A mostly helical surface that mixes aliphatic and aromatic side chains with charged groups and loops poses a chemical problem: a binder has to cover the greasy parts without stranding polar groups away from water. The surface here belongs to an ESX-1 secretion-associated protein from Nocardia camponoti, possibly a single domain of it. All structures and effects on binding below are computed rather than measured.

Target sequence: MAVGDSAVSQMWGAVNSGQLEINPESAREVASAYFRFAQQCDGWLNNARELTQISGFGGIESAKQLQHGFATKASDLIDVLLQLKSATLSMAQAHLTAADILGEEDSLNAAAIKAVGQ

Starting minibinder, 66 residues: EEEEEEGETEEEREERKRKKMKKFLISPYNFFKKEVFDALDDKGLTDIIGDDVKEALDGLYEVIKK

In silico complex, binder last:
Amino acid sequence: MAVGDSAVSQMWGAVNSGQLEINPESAREVASAYFRFAQQCDGWLNNARELTQISGFGGIESAKQLQHGFATKASDLIDVLLQLKSATLSMAQAHLTAADILGEEDSLNAAAIKAVGQ
Amino acid sequence: EEEEEEGETEEEREERKRKKMKKFLISPYNFFKKEVFDALDDKGLTDIIGDDVKEALDGLYEVIKK
Repeated sequence: MAVGDSAVSQMWGAVNSGQLEINPESAREVASAYFRFAQQCDGWLNNARELTQISGFGGIESAKQLQHGFATKASDLIDVLLQLKSATLSMAQAHLTAADILGEEDSLNAAAIKAVGQ
Repeated sequence: EEEEEEGETEEEREERKRKKMKKFLISPYNFFKKEVFDALDDKGLTDIIGDDVKEALDGLYEVIKK
């Protein structure tokens, strides 16, 4: 089961059953926060992917052993971050859907990317 | 369906509805946050990135709670 699956399923269940009432302004705020978090995940993914590259430790044998341990942890981190990013984006979509403004998804995400990258 | 309380003003009724909505929204977030930290801890990653993730999740919580 992927990270966030239970929470995402629970949120979409509430949306689909009509139990989630949220006004558009609140939905924009919450979705924008989720989009900013998802963009931070991209930054963390970039860092983790660099750790899987074996070029920064030189030729010392103890450094090579440490490098192998970092590469294994970096791979695990990438898996968690991808699942976390996916769950976060799904929660943002659920909030926008509940407020009937899913059409604003692309503009809100673009604004969040700009805010985080700047 | 509105719940009605005797003696409640319209302003008090609207505030009660907002509080119910926010409690409803925060429960899935709390589940999500726990799963993230459990997954990081299970992989031994909490020391490496957990503080950054915790700080970002705390900021997200404040937006949702508001």

The binder meets the target with two helices. Every swap changes a binder residue and is made on the best design so far.

E15→A + P28→I is predicted to be worse than the starting design. In the first helix, E15 has no steady partner on the target, while P28 rests against target M11. The variant cannot be placed with confidence, so its contacts are unknown, and neither swap can be blamed alone.

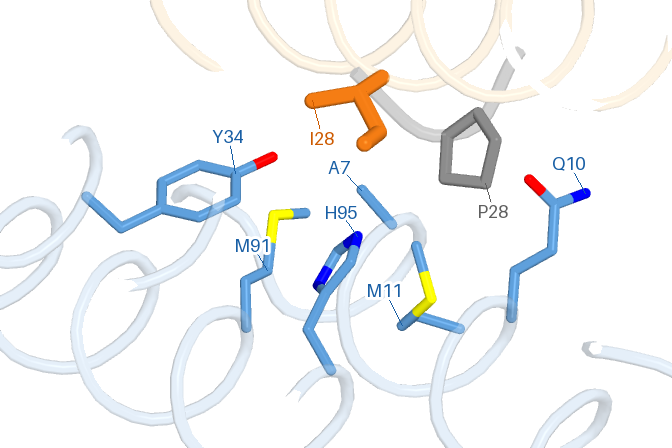
P28→I laid onto the earlier pose near target A7, Q10 and M11, with the old side chain gray, the new one orange and target residues blue. In every panel, a dashed line is a polar contact in that particular model; a bond that most other predictions lack is treated as absent in the text.

By the model's reckoning, F32→N makes a weaker binder than the starting design. The F32 ring reaches from the first helix to target G4, L84, A87 and M91. With asparagine no reliable pose emerges; a small amide is probably a poor filling for this largely nonpolar patch.

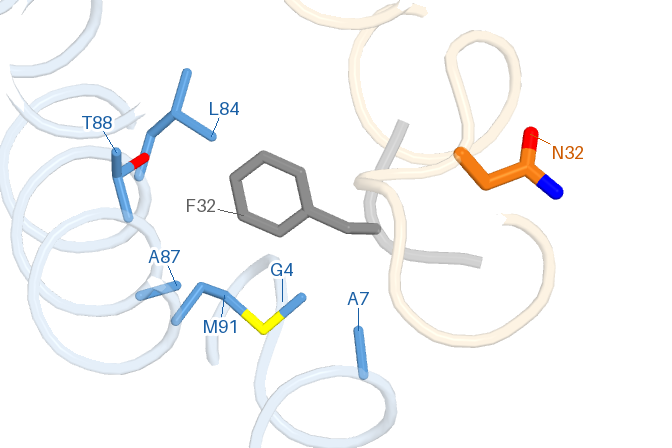
F32→N among target G4, L84, A87 and M91.

In silico, L25→Q should raise affinity greatly, and it is carried forward. Both side chains lie against target L20 from the first helix. Elsewhere, binder F32 gains target A7 and F37 while losing G4, binder E35 adds a hydrogen bond to the target A7 backbone, and contacts with target V80 and V30 fade. The benefit may come from this resettling of the interface.

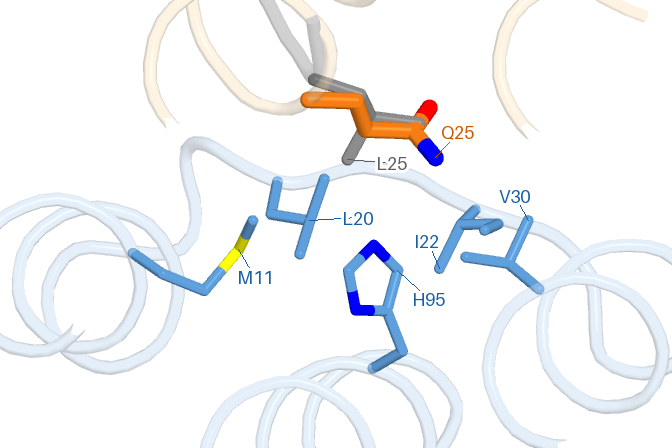
L25→Q beside target L20, I22 and H95.

I49→Y is computed to underperform the best design so far by a wide margin. From the second helix, isoleucine touches target W44, L77 and L81; tyrosine keeps only L77. The long, flat ring seems to fit this hydrophobic cluster badly, and a new hydrogen bond from binder E35 to target S6 does not compensate.

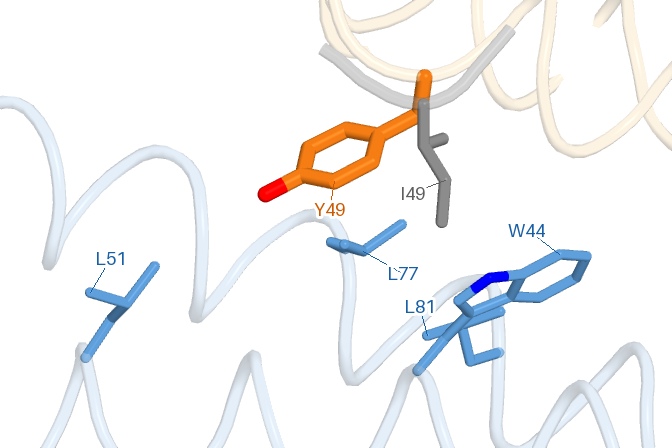
I49→Y with target W44, L77 and L81.

With L60→N, the binder is expected to bind far less readily. L60, on the second helix, sits against target A33 and Y34, and the variant has no dependable pose. Asparagine branches much as leucine does, but presumably lacks the nonpolar surface these partners need.

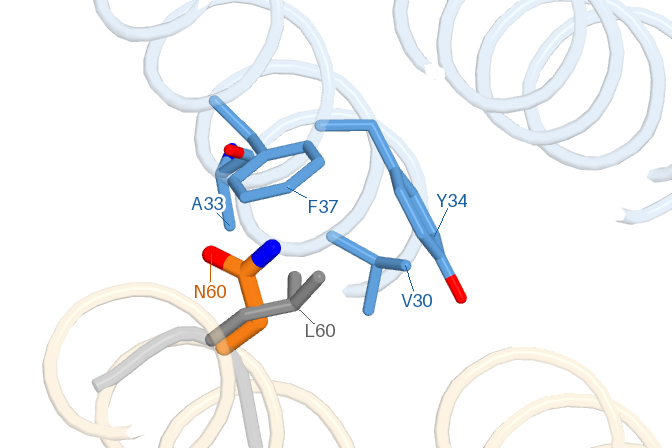
L60→N facing target V30, A33, Y34 and F37.

L40→H comes out far worse in the prediction. L40, late in the first helix, only grazes target V80, yet histidine leaves the binder's placement uncertain. So slight a contact does not explain the loss; the leucine might support the binder's own fold.

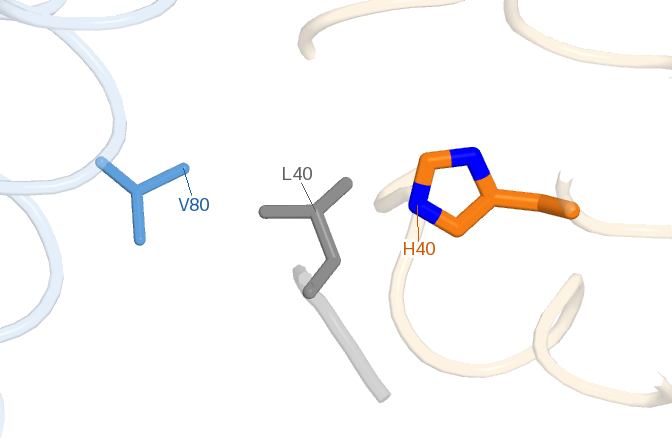
L40→H laid onto the earlier pose, next to target V80.

The model rates G44→W about as good a binder as the best design so far, and glycine stays. This residue in the loop between the helices hydrogen-bonds to target K73 through its backbone before and after. The large indole adds no contact.

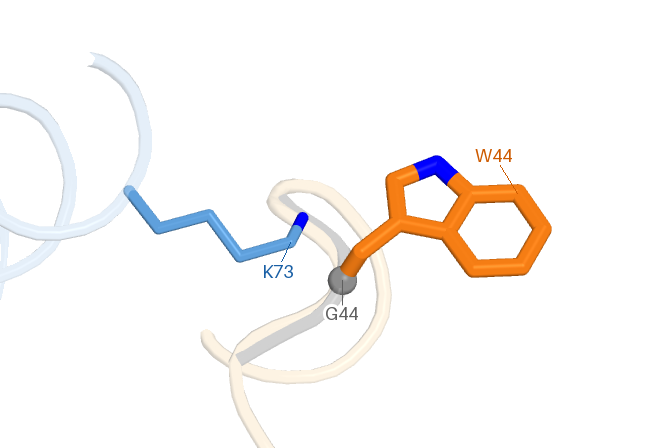
G44→W near target K73.

F32→Y should leave predicted affinity about the same, and it is not kept. Phenylalanine now contacts target A7, F37, L84, A87 and T88. Tyrosine contacts target G4, F37 and A87 and hydrogen-bonds to the L84 backbone. Set beside asparagine, this suggests that the ring matters and a hydroxyl is merely tolerated.

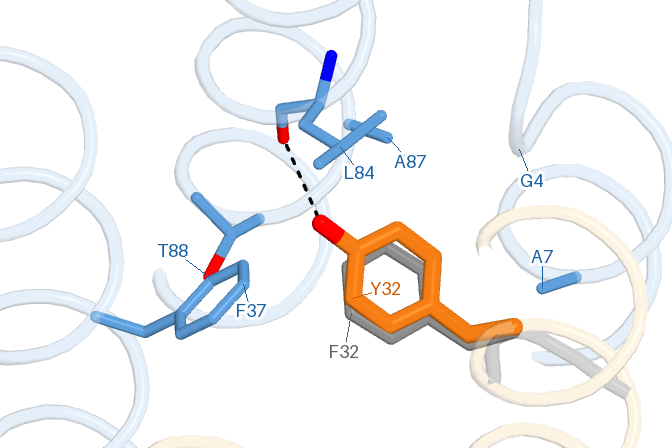
F32→Y among target G4, F37, L84 and A87.

L60→F falls far short of the best design so far in the calculation. Leucine's fit against target A33 and Y34 gives way to an unresolved pose. Since both an amide and a bulky ring fare badly, the position appears to select for size and shape as well as hydrophobicity.

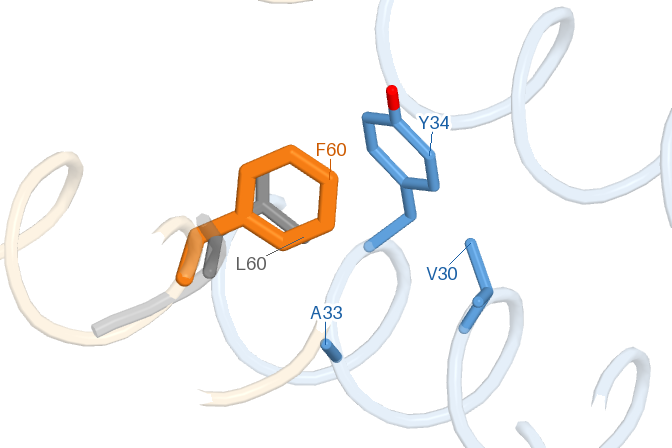
L60→F facing target V30, A33 and Y34.

Carrying F24→Y, the binder is expected to bind much as before, so the swap is set aside. F24, in the first helix, leans on target A14 and Q19. Tyrosine keeps both, reaches target L20 and hydrogen-bonds to Q19. That bond may only repay the cost of displacing water.

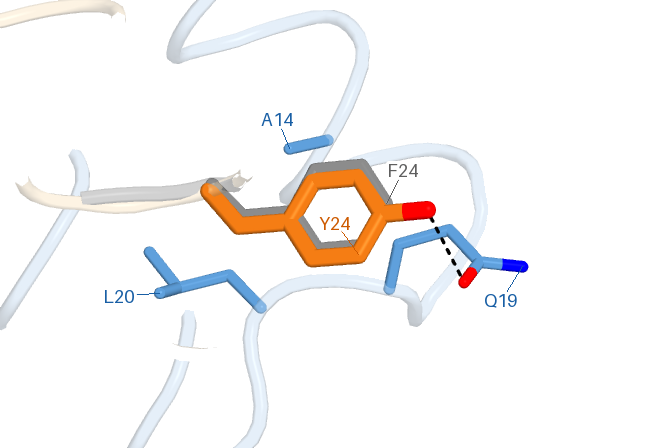
F24→Y beside target A14, Q19 and L20.

K66→R is predicted to be better and joins the best design so far. The terminal lysine forms a salt bridge with target E29, whereas arginine, with the same charge, holds no lasting contact. The contacts do not account for this gain.

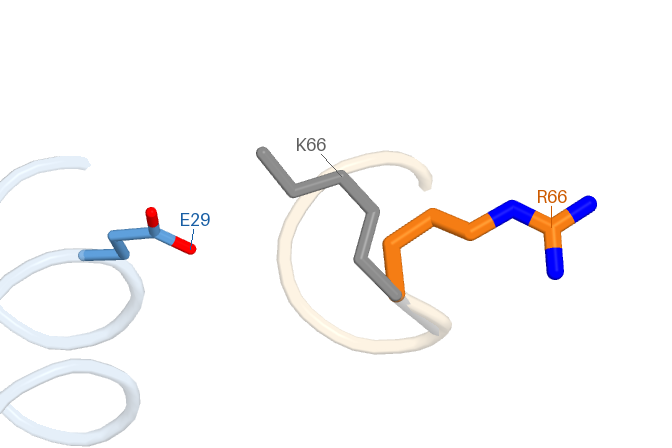
K66→R near target E29.

As modelled, F31→E + V36→T gives a stronger binder, and both first-helix swaps are kept. F31 lies against target A7 and Q10; glutamate touches target S6 and A7 and hydrogen-bonds to S6. Threonine preserves valine's contact with target L84. Binder E35 also gains hydrogen bonds to the backbone of target G4 and D5, and binder M21 reaches target I22. A polar partner plausibly suits the target's N-terminal stretch, but neither swap is tested alone.

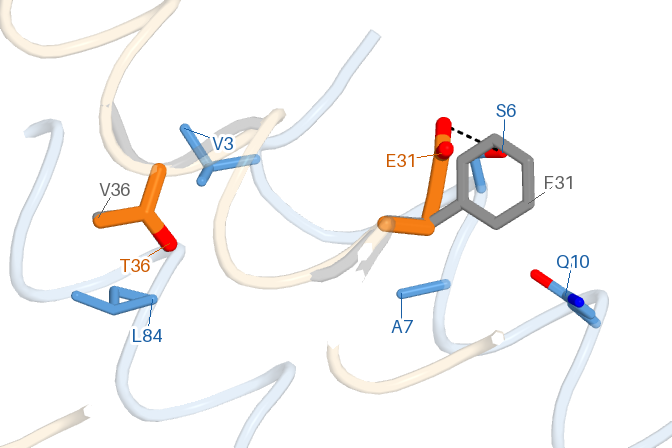
F31→E + V36→T with target S6, A7, Q10 and L84.

In silico, Q25→V should lower affinity sharply. Glutamine by now touches target L20 and H95; valine keeps H95 but trades L20 for V30. New packing elsewhere, against target L20, Y34 and V80, does not rescue it. Leucine and valine both trail glutamine widely, which suggests a preference for a long polar side chain.

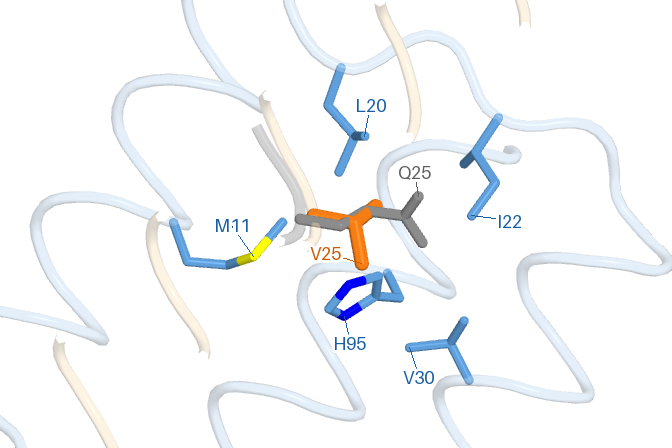
Q25→V beside target L20, V30 and H95.

F32→K + L57→M is computed to underperform the best design so far severely. Both original residues touch target F37, one from each helix, and F32 also covers target A7, L84, A87 and T88. The variant yields no trustworthy pose. Burying a charge in that patch is a likely cost, though the methionine's share cannot be separated.

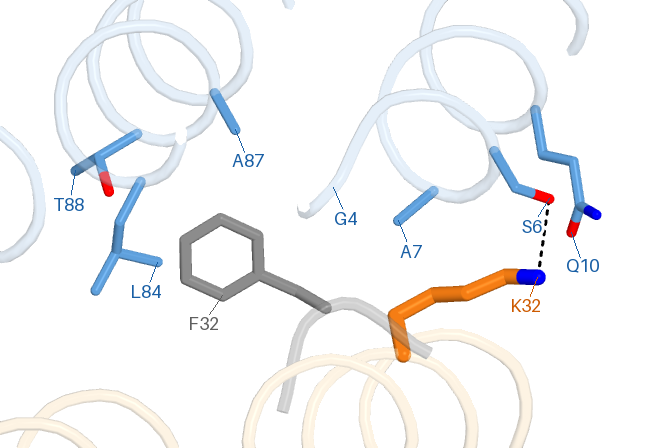
F32→K among target A7, L84, A87 and T88.

With F24→L, the binder is expected to bind more readily, and the swap is carried forward. The side chain keeps target Q19 and exchanges A14 for L20. Binder K17 gains a salt bridge to target E21, binder M21 shifts from target I22 to L20, and binder Q25 lets go of L20. Tyrosine also reaches L20 without a gain, so leucine's advantage may be a smaller size that lets the helix settle along this target loop.

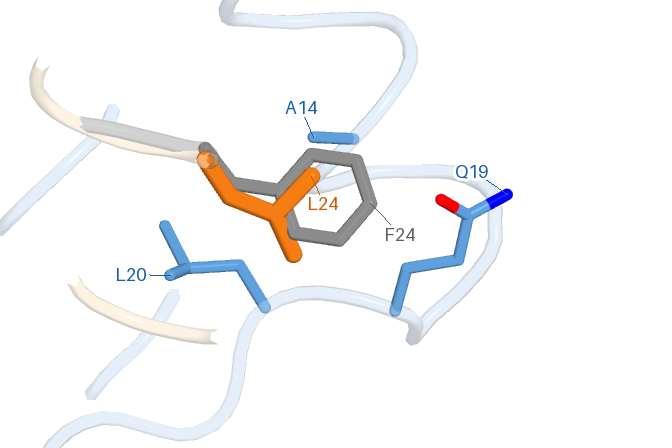
F24→L beside target A14, Q19 and L20.

E35→A is predicted to be roughly equivalent, and glutamate stays. From the first helix, E35 hydrogen-bonds to the backbone of target G4, D5, S6 and A7. Alanine just brushes target V3 and G4, and binder F32 loses target A7 and T88. The contacts do not explain why so little changes, although the desolvation cost of a carboxylate could offset its bonds.

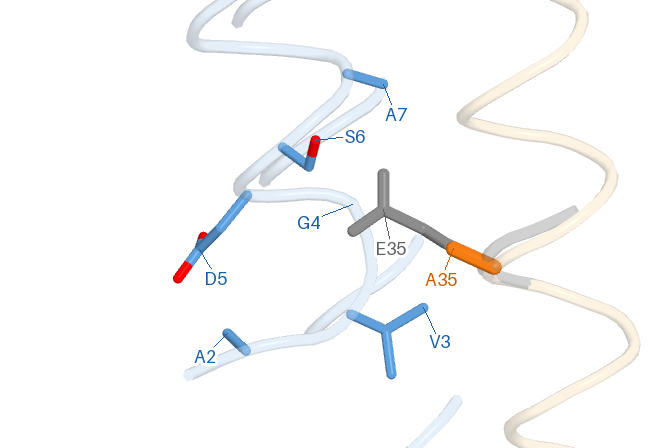
E35→A along target residues A2 to A7.

The best design overall carries F24→L + L25→Q + F31→E + V36→T + K66→R. It is predicted to be far better than the start, with a confidently modelled interface.

Final sequence: EEEEEEGETEEEREERKRKKMKKLQISPYNEFKKETFDALDDKGLTDIIGDDVKEALDGLYEVIKR

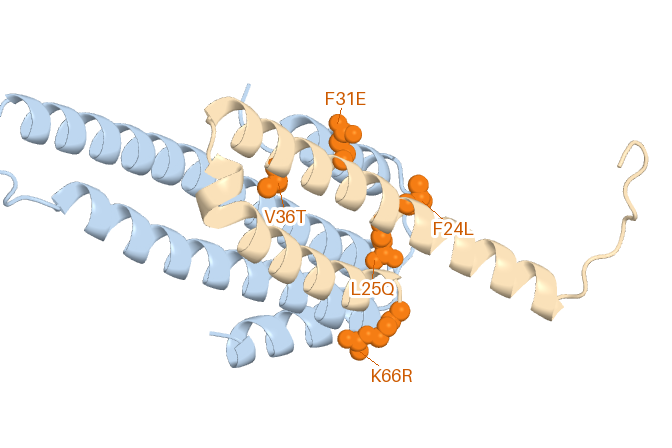
The final complex, with the target pale blue, the binder pale orange and side chains that differ from the start as orange spheres.

The predictions favor a binder with a closely fitted hydrophobic center. That means an aromatic ring, phenylalanine or tyrosine, at position 32 against target F37, L84 and A87, isoleucine at 49 against target W44 and L77, and leucine at 60 against target A33 and Y34. Leucine at 40 is worth keeping despite its slight contact.

Around that center they favor glutamine at 25, which hydrogen-bonds to target H95 in the final model, and leucine at 24 beside target Q19 and L20. Glutamate at 31 and threonine at 36 are favored as a pair, and arginine at 66 for reasons unknown. Position 35 tolerates alanine, and 44 tolerates tryptophan.

They disfavor aromatic rings in place of the aliphatic side chains at 40, 49 and 60, a small amide at 32 or 60, and leucine or valine at 25. Lysine at 32 and the loss of proline at 28 are also suspect, though each appears only alongside another swap.